# Side-chain chemistry at a nanobody interface with a Ruoffia protein

A surface that mixes acidic and hydrophobic side chains poses a chemical problem: a binder must cover the nonpolar parts while compensating any charges it takes out of water. Such a site spans strands, loops and helices of the Activator of Hsp90 ATPase homologue 1/2-like C-terminal domain-containing protein from Ruoffia. All structures and changes in binding described here are computed, and none has been measured.

Target sequence: MDSHKDEHAHEHGHDHNHDHHHHSELDHLTHNHGIDIVLQGELNANIERVWEVLTSNEYVKQWFPELEFESLKAGGNLMFNSGDMHIDMMIYDVEVPSHLSFEWGEGNIVTFDLVSNDDLTTQLNYTQWIHHIDEEHSPKDVTGWLICMQKISAIIDNKPIPDTMELYNEYYDEVEQLIKKQTSAEFE

Starting nanobody: QVQLQESGGGLVQAGGSLRLSCAASGSIRNFIYIGWYRQAPGKEREQVAGINYHGKTNYADSVKGRFTISRDNDTVYLQMNSLKPEDTAVYYCAAFSLISPLPEYLPGYWGQGTQVTVSS

Numbering runs sequentially along each chain, without an antibody scheme. Mutations always belong to the binder, and each variant is built on and compared with the incumbent, the best design so far.

## The three binding loops

The first variant combines I32->V in CDR1 with H54->Y in CDR2 and comes out far behind in the prediction. Valine keeps target I87 but trades M85 for G105 and E106. Tyrosine packs on target E103 without histidine's hydrogen bonds to that residue and the D88 backbone, and binder Y53 also loses E103. The disrupted polar contacts may matter, but neither mutation is tested alone.

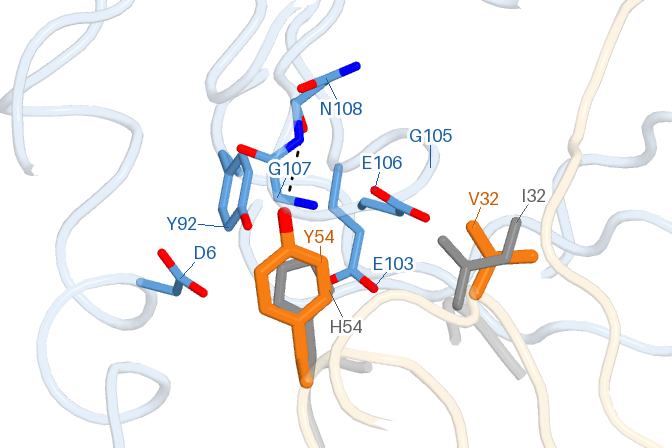
I32->V and H54->Y near target E103, G105 and E106, with the old binder laid onto the new pose, old side chains gray, new ones orange and target residues blue. These views use one predicted model apiece and draw its polar contacts as dashes; only those that persist from model to model count as bonds in the text.

With E104->K in CDR3, predicted affinity falls sharply and no reliable pose emerges. The glutamate has no steady target contact, so the contacts leave this unexplained.

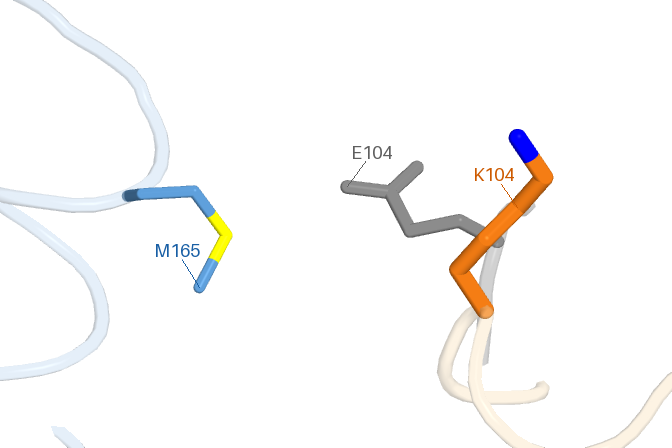
E104->K near target M165, with the variant laid onto the earlier pose.

Pairing Y33->T in CDR1 with F96->R in CDR3 gives a much poorer predicted binder. The tyrosine lies across target M85, H86 and I87, and the phenylalanine against D84 and M85. Neither replacement holds a steady contact, and the pose shifts. Removing both rings probably strips the cover from this stretch of the target.

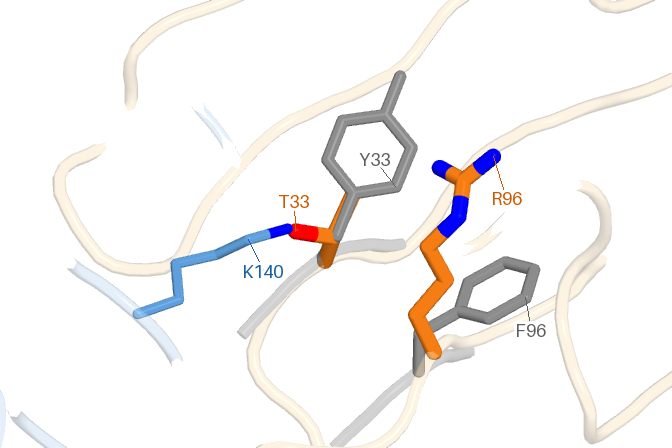
Y33->T and F96->R with target K140, the old binder laid onto the new pose.

## Around the target's strands

The variant carrying Y53->F in CDR2 and F96->Y scores above the starting design and becomes the incumbent. F53 gives up hydrogen bonds to target E103 and the G105 backbone, yet still packs on both residues and I87, and adds E106. Y96 retains target M85, while binder Q47 and N52 gain hydrogen bonds to the target's D84 backbone and D88, respectively. This comparison cannot divide the credit.

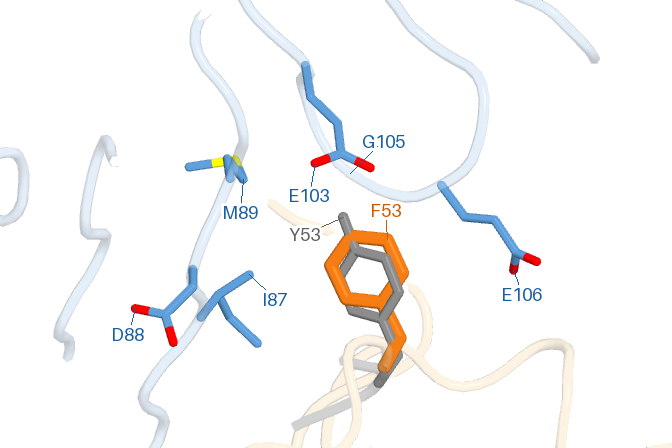
Y53->F among target I87, E103, G105 and E106.

Predicted affinity rises again with K56->R in CDR2, which is carried forward. Lysine forms a salt bridge with target D88, whereas arginine packs on D88 and bridges to E70. Its longer reach and broad charged tip plausibly suit a position between these acids.

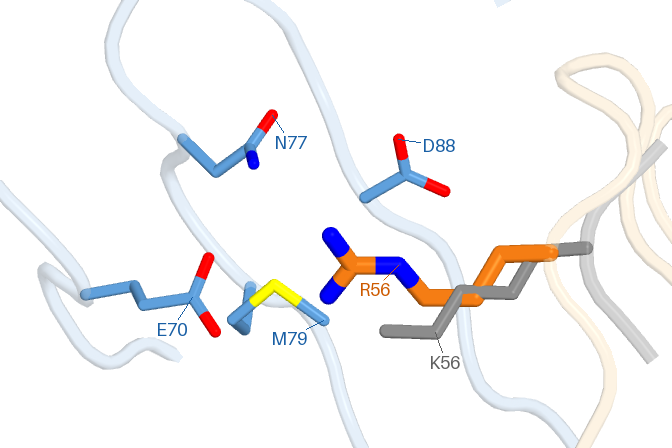
K56->R near target E70, N77, M79 and D88.

The reversion Y96->F leaves the prediction essentially unchanged, so Y96 stays. In the incumbent, its hydroxyl bonds to target D84, but either ring packs on D84 and M85. The hydroxyl thus seems dispensable, which points to Y53->F as the likelier source of the earlier gain.

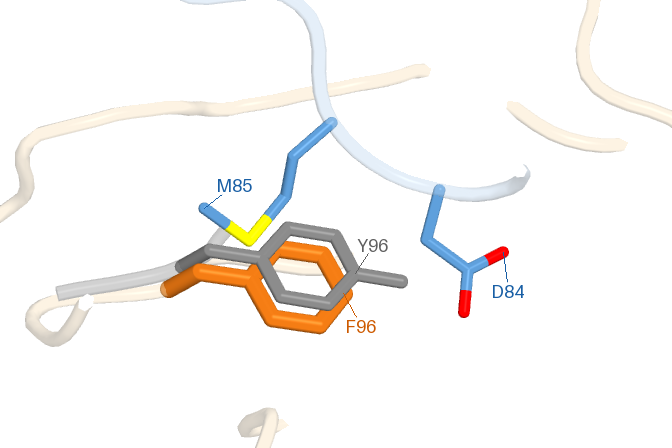
Y96->F beside target D84 and M85.

## CDR3 and the target's helices

L98->G scores level with the incumbent and is not kept. Leucine's packing on target H137 all but disappears, and the bridge from binder R56 to target E70 is lost. Binder S100, however, gains contacts with target D141 and the K140 backbone, possibly in compensation.

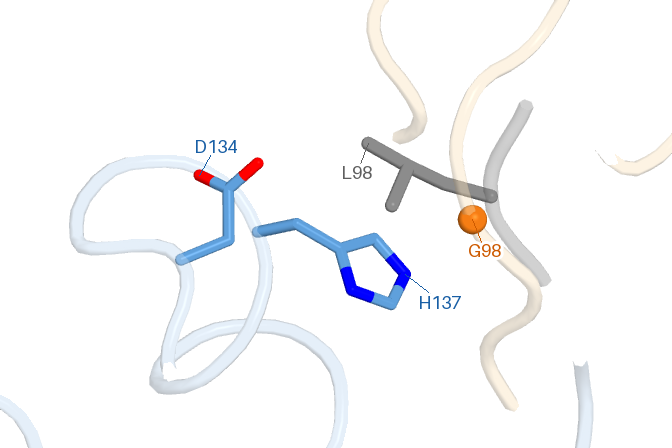
L98->G near target D134 and H137.

The modelled interaction gets far weaker with L102->E, which yields no trustworthy pose. Leucine rests on target G144, I147 and Y168. A carboxylate there would probably pay to shed its water against a largely nonpolar surface.

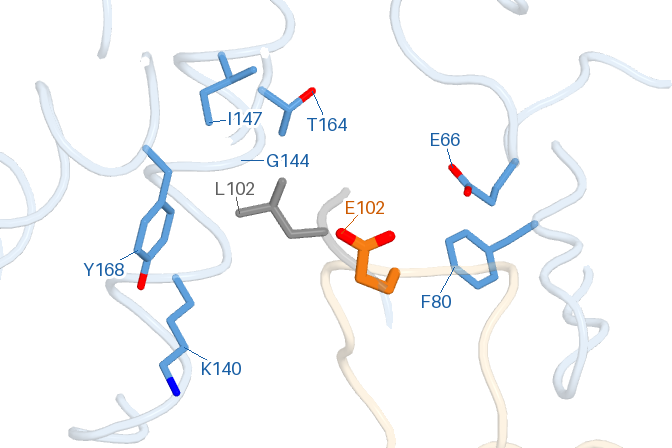
L102->E near target G144, I147 and Y168, with the variant laid onto the earlier pose.

## Contacts with acidic and polar residues

Back in CDR2, H54->N comes out far behind in the prediction. Histidine packs on target D88 and hydrogen-bonds to E103, while asparagine bonds only to the D88 backbone. Binder N52 also loses its hydrogen bonds, and R56 its salt bridge. Both replacements tried at 54 lose the bond to target E103, suggesting that histidine's geometry matters.

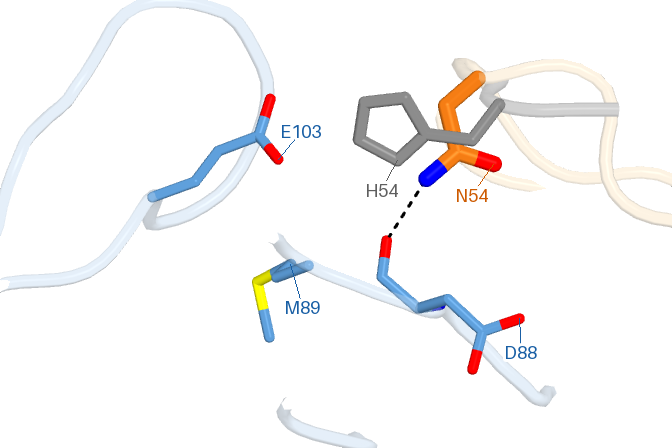
H54->N near target D88, M89 and E103.

P103->D in CDR3 makes a far poorer predicted binder. Proline packs on target E66, so aspartate brings like charges together. Repulsion is a likely cause, perhaps compounded by losing proline's restraint on the loop.

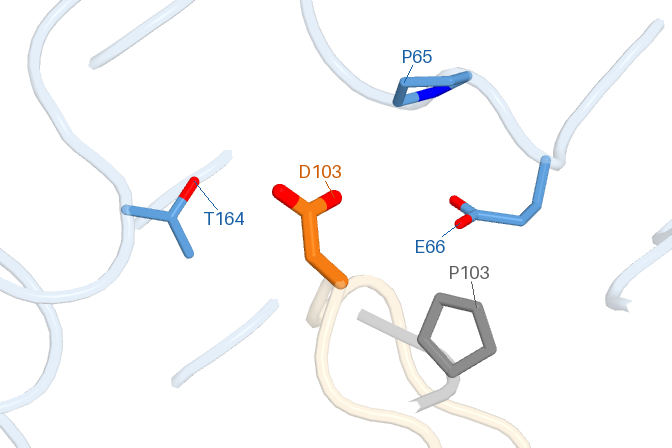
P103->D near target P65 and E66, with the old binder laid onto the new pose.

Predicted affinity falls with F53->I. The ring spans target I87, E103, G105 and E106, whereas isoleucine only grazes E103. Hydrophobicity alone appears insufficient where a broad, flat side chain fits.

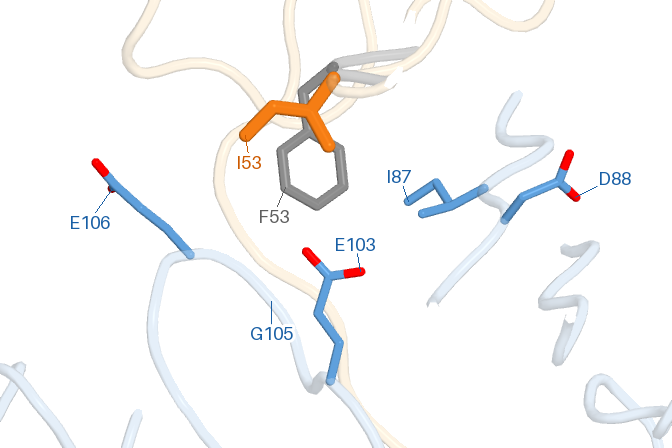
F53->I near target I87, E103, G105 and E106.

N58->L in CDR2 scores below the incumbent. Both side chains pack on target H86, but binder N52 loses its bond to that residue's backbone. The amide may support the local polar arrangement, though the contacts offer little explanation.

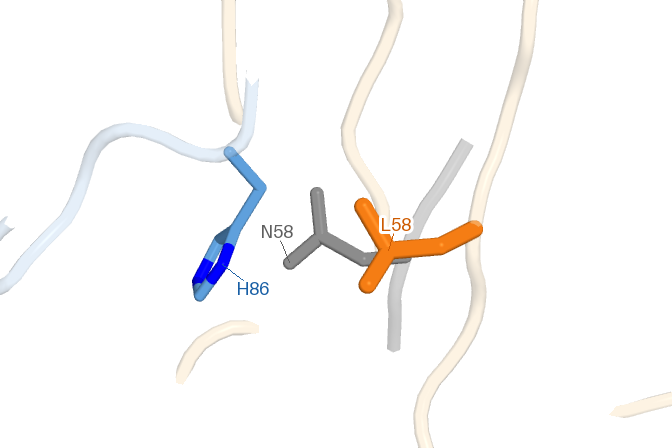
N58->L beside target H86.

## CDR1 and its neighbours along the interface

Together, Y33->Q and L98->R leave predicted affinity about where it was, and neither is retained. Glutamine keeps target I87 and exchanges the rest of the ring's packing for hydrogen bonds to the H86 and D88 backbone. Arginine keeps target H137 and adds salt bridges to E106 and D134. These charged contacts bring no net gain, although opposing effects of the two mutations could cancel.

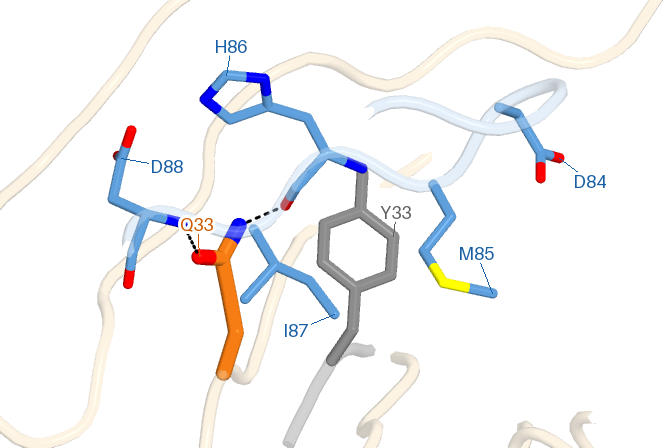
Y33->Q along target D84, M85, H86, I87 and D88.

Combining I32->V with R56->I makes the modelled interaction much weaker. Valine again keeps target I87 and trades M85 for G105, while I56 loses both the E70 salt bridge and the packing on D88. Removing a positive charge beside these acids is a plausible cause, but valine features in both this decline and the first and may contribute.

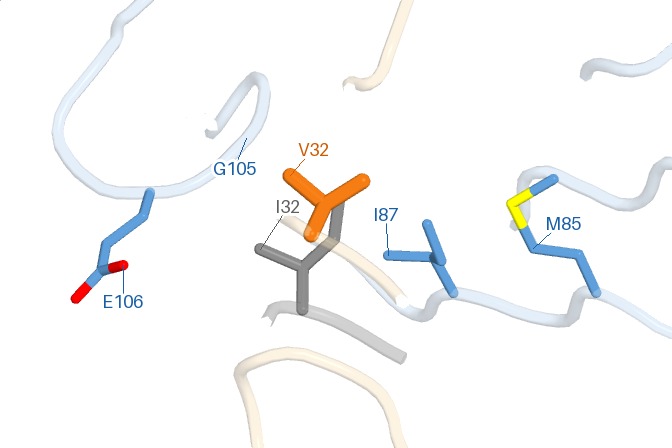
I32->V near target M85, I87, G105 and E106.

## CDR2 beside target D88

N52->S comes out ahead in the prediction and becomes the incumbent. Serine keeps the hydrogen bond to target D88 while giving up contacts with I87 and the H86 backbone. Binder I32 gains target E106 and leaves M85, which binder L106 now touches. A smaller donor may let its neighbours settle more comfortably.

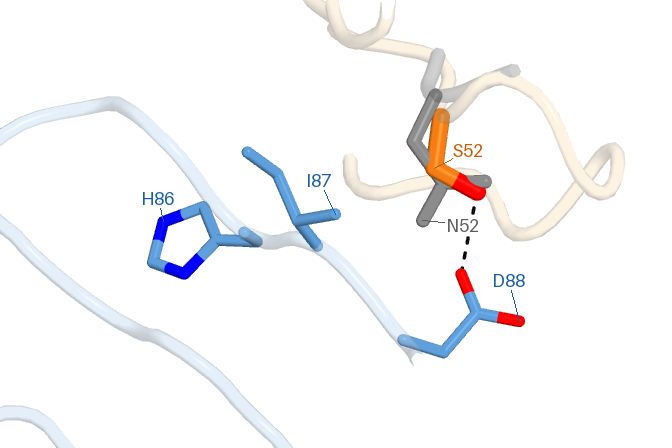
N52->S beside target H86, I87 and D88.

With S52->K, predicted affinity drops steeply and no dependable pose is found. Although its charge complements target D88, lysine is probably too long for a space that accommodates serine or asparagine.

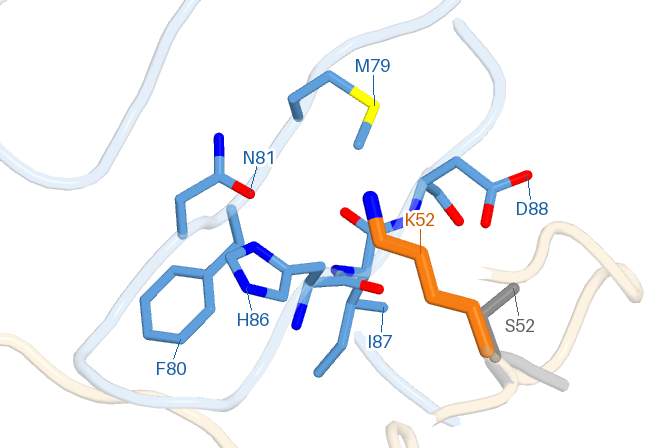
S52->K near target H86, I87 and D88, with the variant laid onto the earlier pose.

## What the target asks of a binder

The best design carries N52->S, Y53->F, K56->R and F96->Y. It is a far better predicted binder than the starting nanobody, and its interface is modelled with confidence.

Final sequence: QVQLQESGGGLVQAGGSLRLSCAASGSIRNFIYIGWYRQAPGKEREQVAGISFHGRTNYADSVKGRFTISRDNDTVYLQMNSLKPEDTAVYYCAAYSLISPLPEYLPGYWGQGTQVTVSS

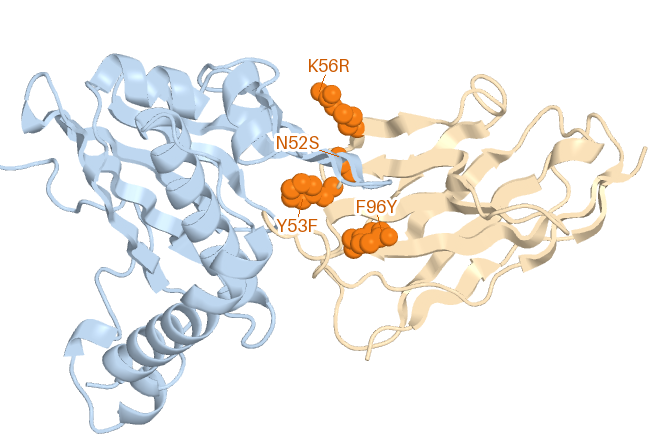
The final complex, with the target pale blue, the binder pale orange and side chains that differ from the start as orange spheres.

In CDR2, the predictions favor a small donor at 52 for target D88, phenylalanine at 53 over target I87 and G105, histidine at 54 for target E103, and arginine at 56 for target E70. Asparagine is preferred to leucine at 58. Beside target M85, either aromatic ring tried serves at binder 96, and I32 and Y33 are reasonable to keep, though neither is changed alone.

In CDR3, the predictions favor L102 against the target's helices and P103 beside target E66, while position 98 is tolerant. Binder I99 and P101 contact a hydrophobic patch around target W104, but their importance is untested. The changes to avoid are acids at binder 102 or 103, lysine at 52 or 104, loss of the ring at 53, and removal of the rings at 33 and 96 together.